# Shaping a nanobody against a DUF1844 protein

Our target is a DUF1844 domain-containing protein from an Acidobacteriota bacterium.

The target sequence: MADQPQITFTLFVLSLAASAEIHLGSLPPPGSDKPQPPNLKAASHLIEVLAMLKDKTSGNLDEDEERRVDSVLYDLRLRFVEASGGEKRVVEP

The starting nanobody, numbered sequentially along its chain: EVQLVESGGGLVQAGGSLRLSCVASGIDYDLFYVAWYRQPPGNERDWVATILVGSIYYADSVKGRFTVSRDNAKNTLYLQMNSLEPEDTATYYCWDQRGNIWGQGTLVTVSS

Backbone model:
Amino acid sequence: MADQPQITFTLFVLSLAASAEIHLGSLPPPGSDKPQPPNLKAASHLIEVLAMLKDKTSGNLDEDEERRVDSVLYDLRLRFVEASGGEKRVVEP
Amino acid sequence: EVQLVESGGGLVQAGGSLRLSCVASGIDYDLFYVAWYRQPPGNERDWVATILVGSIYYADSVKGRFTVSRDNAKNTLYLQMNSLEPEDTATYYCWDQRGNIWGQGTLVTVSS
């Protein structure tokens, strides 16, 4: 059997994050070595699912779990803005 | 920088088995999103299998015959190949998404 981690909250969060990253065009999907064009609707949906999970688990996460879901949400939201806004990284000097 | 080294290739008769290894060098290599690909002689690189977080995916042509596993303590990805067929003849590559890097490959030849 493959050496996989036990199913945990953190593993589930990371799996959802990976799916969101694939839809954002940050990760290639399984079977490809190249990212696909963004599907922002799908990415937004997964980010909302993660936000809902954080809300529904409030007060029930250990410190590592809470830190991980917060970090994932922060990173995904940042990448979503970058993908949706066409990189408004300030083009002035 | 992460570097990948494949090994374990060789000549085997149809119906036989081989186990390939891919050793990563680099202290922050965690095998989070890694894959096996193969390139048959004169053809494009084909996908074989992927480990993505806690999920493993296989190409239809290898399902039931190939098994991927990993040893995180050794930073090593394995590909167990059973019931080998001549069409499995290829150079097998390990790929890491994070660095978008490939190993140098290990040749597998399956004779009839």

Every structure and binding effect here, however plausible, is computed rather than measured.

## Round 1: Y57F

With Y57F in place, the binder plausibly binds the target worse. Our Tyr57, in CDR2, rests against target Pro30. Phenylalanine removes only the hydroxyl, yet the variant cannot be placed reliably on the target. The contacts don't tell us why, and we keep the starting design.

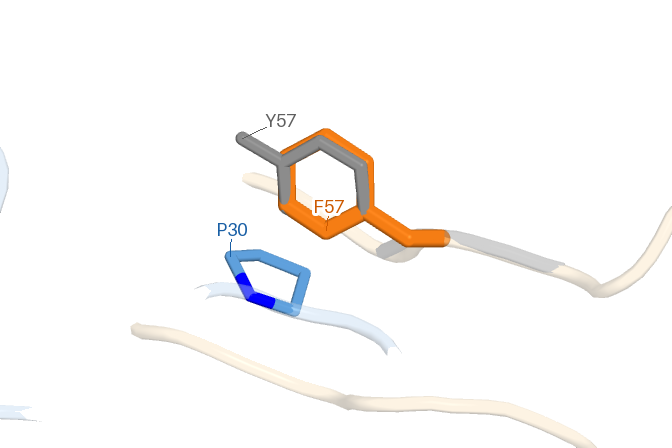
Y57F laid onto the earlier pose near target Pro30, with the old side chain gray, the new one orange and target residues blue. These views use one predicted model apiece and draw its polar contacts as dashes; only those that persist from model to model count as bonds in the text.

## Round 2: G54I

Next comes G54I, and relative to the running best, predicted binding improves greatly. Gly54 in CDR2 only grazes target Leu11, whereas isoleucine reaches the target's Ile7, Leu11 and Ser15, probably burying greasy surface that glycine leaves open.

Elsewhere, our Phe32 meets target Leu11, and our Arg98 forms a salt bridge with target Glu21. Our Tyr33 loses its hydrogen bonds to the target backbone, and our Gln97 eases off target Leu27. We carry G54I forward.

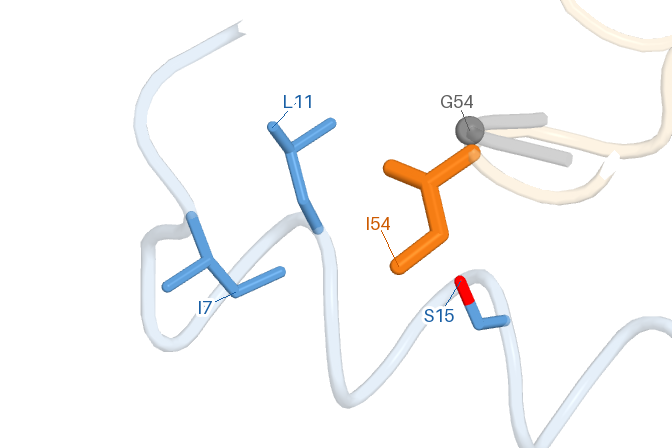
G54I with target Ile7, Leu11 and Ser15.

## Round 3: F32L and Q97I

Where F32L and Q97I are made, the binder's predicted affinity climbs. In CDR1, leucine only brushes target Leu11 and Leu14, which Phe32 pressed against. In CDR3, isoleucine settles onto target Leu27 and Pro28, which glutamine hardly reached, while our Tyr33 leaves Leu27.

A hydrocarbon side chain should suit that nonpolar patch, but we can't divide the credit between the substitutions. Both join the running best.

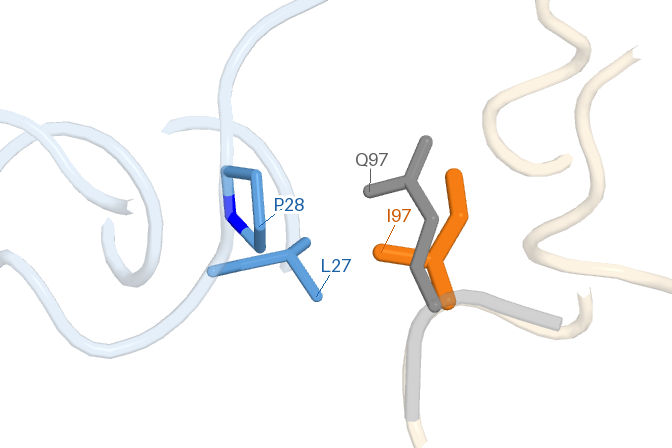
Q97I with target Leu27 and Pro28.

## Round 4: V53N and S55A

For V53N with S55A, the computed verdict is detrimental. In CDR2, our Val53 lies across Leu11, Leu14 and Ser15 of a target helix. Asparagine hydrogen-bonds to Ser15 but abandons the leucines, and Ala55 gives up serine's faint touch on Ser15.

The pose shifts: CDR1 gains contacts, while our Trp47 and Leu52 leave target Pro30. Trading greasy contact for a hydrogen bond may be a poor bargain here, though either substitution could be responsible. We keep neither.

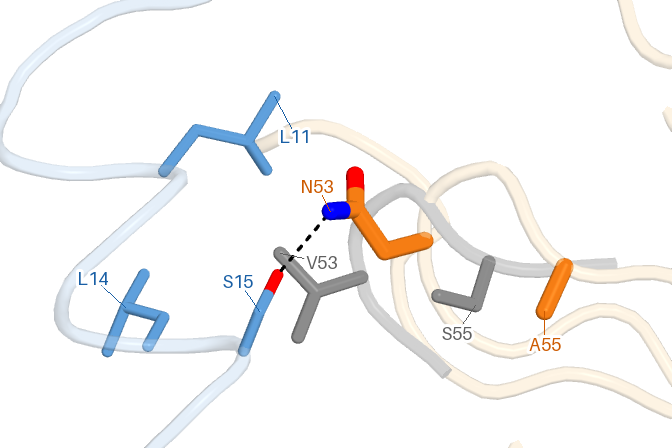
V53N and S55A with target Leu11, Leu14 and Ser15.

## Round 5: T50S and I97L

Against the running best, the T50S and I97L variant loses on predicted affinity. Without threonine's methyl group, Ser50 in CDR2 scarcely reaches target Pro30. Our Leu97 keeps target Leu27 but lets go of Pro28. Both substitutions seem to loosen the fit around the target's prolines, despite small gains by our Tyr33 and Tyr37. We set them aside.

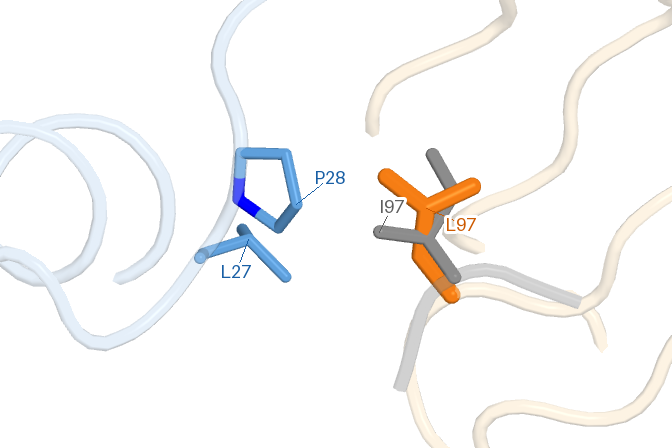
I97L with target Leu27 and Pro28.

## Round 6: W95F and I97W

When W95F and I97W are introduced, the modelled complex is much weaker. Our Trp95 in CDR3 covers target Pro28 and Asp33, while the smaller phenylalanine finds no lasting contact. The new Trp97 takes over those same partners but leaves target Leu27. Moving the big ring along CDR3 apparently cannot replace the original pairing, so we retain Trp95 and Ile97.

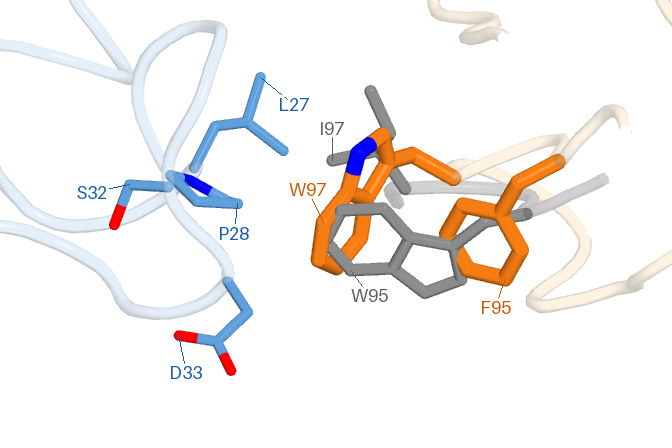
W95F and I97W with target Leu27, Pro28, Ser32 and Asp33.

## Round 7: I56L

With I56L in place, the binder is predicted to bind about as well as before. Ile56 in CDR2 has no persistent partner, and leucine merely grazes target Gln4. A similar side chain at the interface's edge probably has little to change. The running best stands.

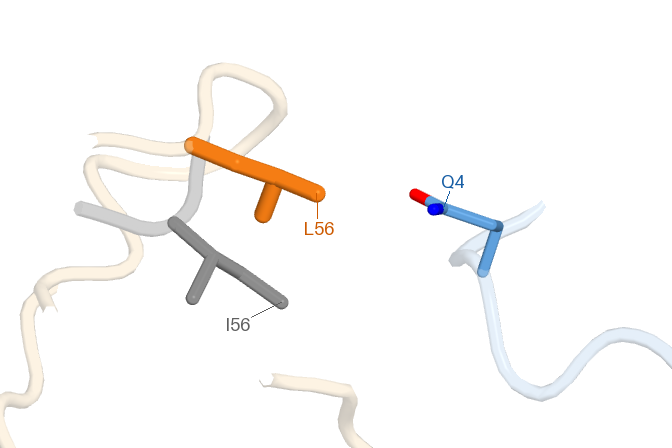
I56L with target Gln4.

## Round 8: L52R and Y57Q

Now L52R with Y57Q: predicted binding deteriorates sharply. Our Leu52 and Tyr57 both lean on target Pro30, and with the substitutions no dependable pose emerges. Charged and polar side chains are likely poor company for a proline ring, though we can't separate their effects. Neither stays.

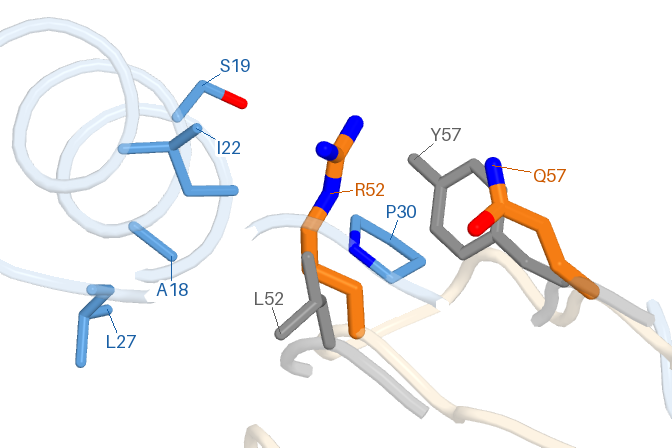
L52R and Y57Q with target Ala18, Ser19, Ile22, Leu27 and Pro30.

## Round 9: T50V

Where T50V is made, predicted affinity falls steeply. Our Thr50 sits against target Pro30, and although valine is nearly the same shape, the variant has no trustworthy placement. Serine kept the hydroxyl, valine keeps the branching, and both variants do worse. Perhaps this position needs both features, although the contacts show no role for the hydroxyl and serine wasn't tried alone. Threonine stays.

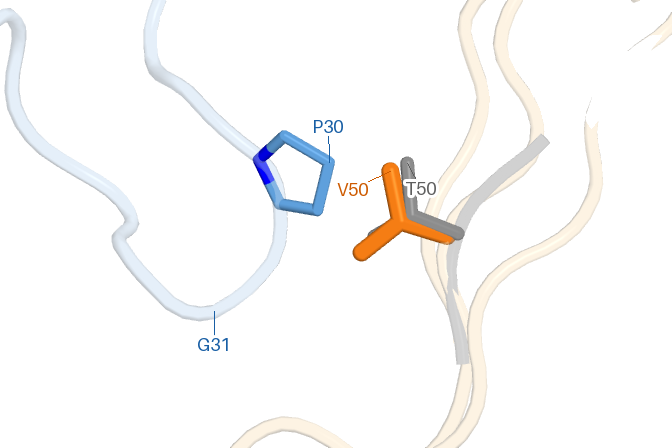
T50V laid onto the earlier pose near target Pro30 and Gly31.

## Round 10: Y33K and L52F

For Y33K with L52F, the computed verdict is strongly detrimental. In CDR1, Tyr33 touches target Ala18, while lysine moves to target Leu27. Our Phe52 keeps target Pro30 and spreads onto Ala18, Ile22 and Leu27. So we have broader contact and a poorer result, perhaps from crowding or from putting a charge beside nonpolar surface. We drop both.

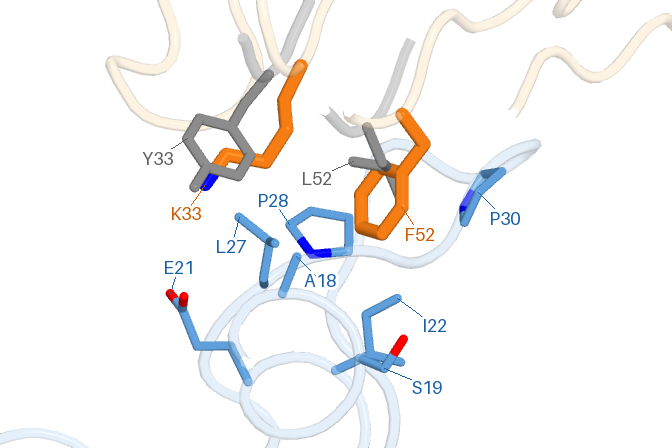
Y33K and L52F with target Ala18, Ile22, Leu27, Pro30 and their neighbors.

## Round 11: Y33F and V53I

Against the running best, the Y33F and V53I variant loses heavily on predicted affinity. Our Phe33 keeps target Ala18 and adds Leu27, and our Ile53 meets the same target residues as valine: Leu11, Leu14 and Ser15. These contacts don't explain the loss. The missing hydroxyl or the extra bulk could matter, and we take neither substitution.

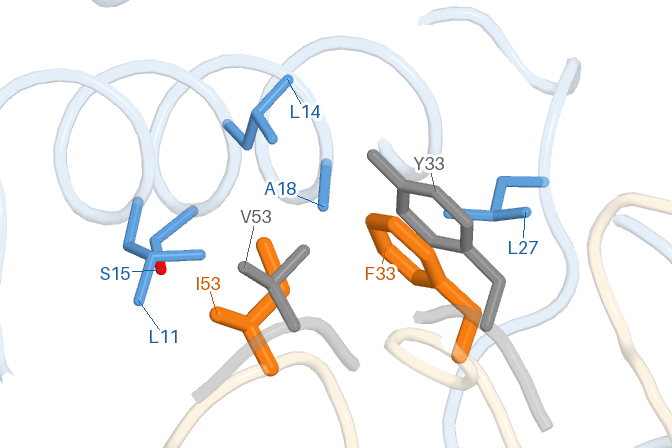
Y33F and V53I with target Leu11, Leu14, Ser15, Ala18 and Leu27.

## Round 12: R98H

When R98H is introduced, the modelled complex is weaker. Histidine, shorter and mostly uncharged, gives up the CDR3 salt bridge to target Glu21 and lies against target Leu27. Our Ile97 loses Leu27 and our Leu52 loses target Pro30, while our Tyr33 gains contacts. The missing charge pair is a likely cause, and we keep arginine.

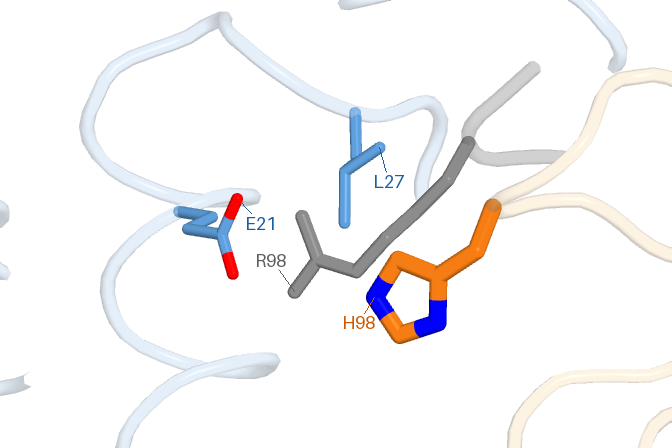
R98H with target Glu21 and Leu27.

## Round 13: L52F

With L52F alone, the binder plausibly binds the target worse. Again the ring extends from target Pro30 to Ala18, Ile22 and Leu27, so touching more need not mean fitting better. The loss is smaller than in round 10, which suggests that Y33K did additional harm there. Leucine stays.

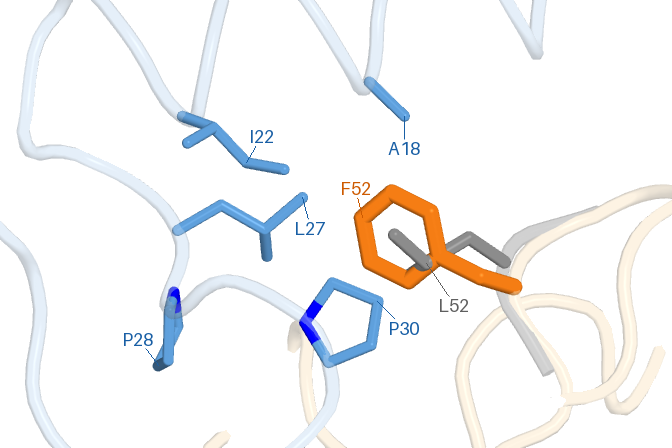
L52F with target Ala18, Ile22, Leu27, Pro28 and Pro30.

## Round 14: R98L

Next is R98L, and predicted binding deteriorates greatly. Leucine cannot form our Arg98's salt bridge with target Glu21, and no reliable pose is found. Taken with histidine, this suggests that the position wants a long, positively charged side chain. We retain Arg98.

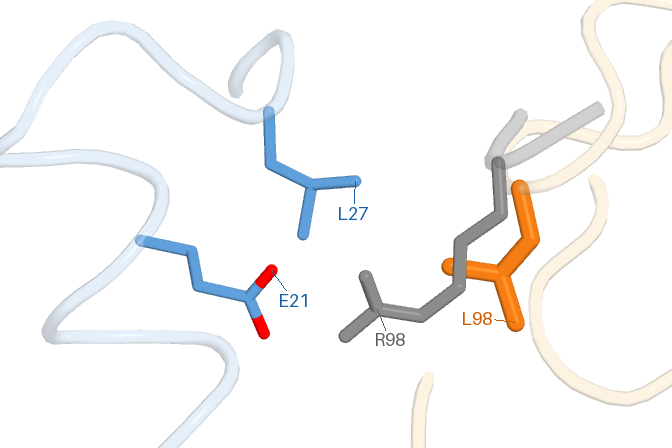
R98L laid onto the earlier pose near target Glu21 and Leu27.

## Round 15: Y33V

Where Y33V is made, predicted affinity is roughly preserved. Our Val33 touches target Leu27 in place of Ala18, and our Leu52 picks up target Ile22. So neither tyrosine's ring nor its hydroxyl seems essential. That casts suspicion on V53I in round 11, without proving it responsible. With no gain, we keep Tyr33.

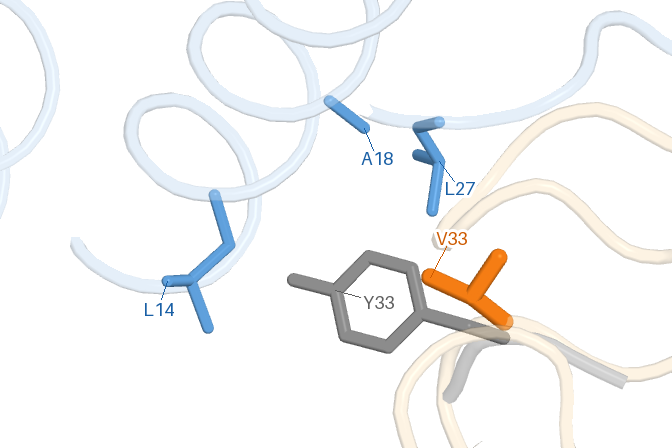
Y33V with target Leu14, Ala18 and Leu27.

## Round 16: Y57M

For Y57M, the computed verdict is essentially inconsequential. Methionine holds target Pro30 as tyrosine does. Our Trp47 and Leu52 lose Pro30 and our Ile97 loses target Leu27, while our Tyr33 gains target Ile22, Leu27 and a hydrogen bond to Pro28's backbone. Since methionine has no hydroxyl either, that absence alone can't explain round 1, which used an earlier design. The running best is unchanged.

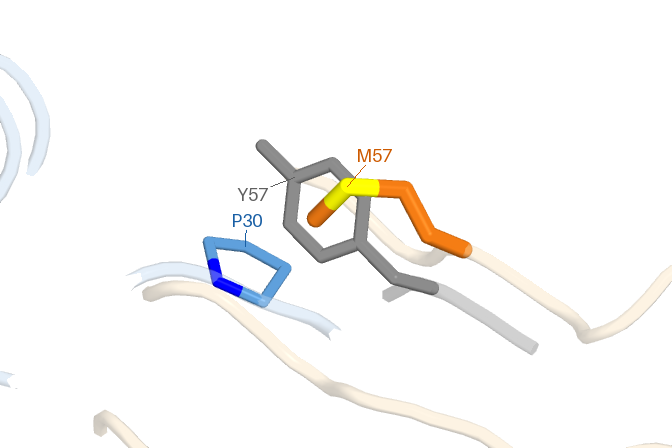
Y57M with target Pro30.

## What this target wants

Our best design comes from round 3 and carries F32L, G54I and Q97I. It is predicted to bind far better than the start, with moderate confidence in the modelled interface.

Its sequence: EVQLVESGGGLVQAGGSLRLSCVASGIDYDLLYVAWYRQPPGNERDWVATILVISIYYADSVKGRFTVSRDNAKNTLYLQMNSLEPEDTATYYCWDIRGNIWGQGTLVTVSS

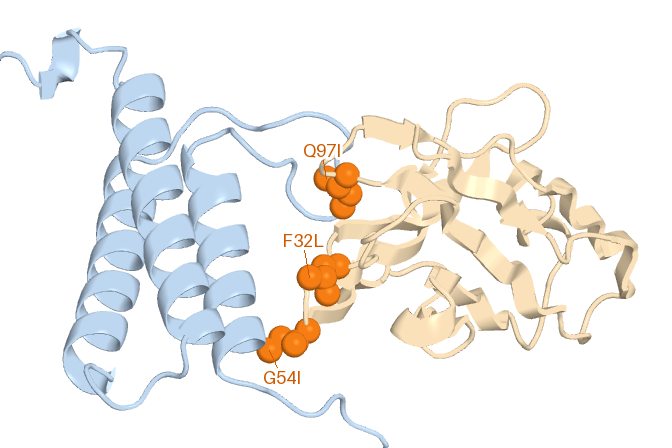
The final complex, with the target pale blue, the binder pale orange and the side chains that differ from the start as orange spheres.

The predictions favor branched, greasy side chains against the target's Ile7, Leu11, Leu14 and Ser15: our Val53 and, most clearly, Ile54. They also favor our Arg98 opposite target Glu21.

Along the target's proline-rich loop, they favor our Ile97 over Leu27 and Pro28, and our Trp95 over Pro28 and Asp33, though neither is tested alone. Target Pro30 is best surrounded by our Thr50, Leu52 and either tyrosine or methionine at 57. Our framework residues Trp47 and Tyr37, never varied, also hold this loop, the latter through hydrogen bonds to its backbone.

There is some freedom at binder positions 33 and 56. The predictions argue against losing the charge at 98, putting phenylalanine at 52 or 57, or replacing Thr50 even with a close relative. More tentatively, they discourage lysine at 33, changes at 53, and charged or polar replacements at 52 and 57.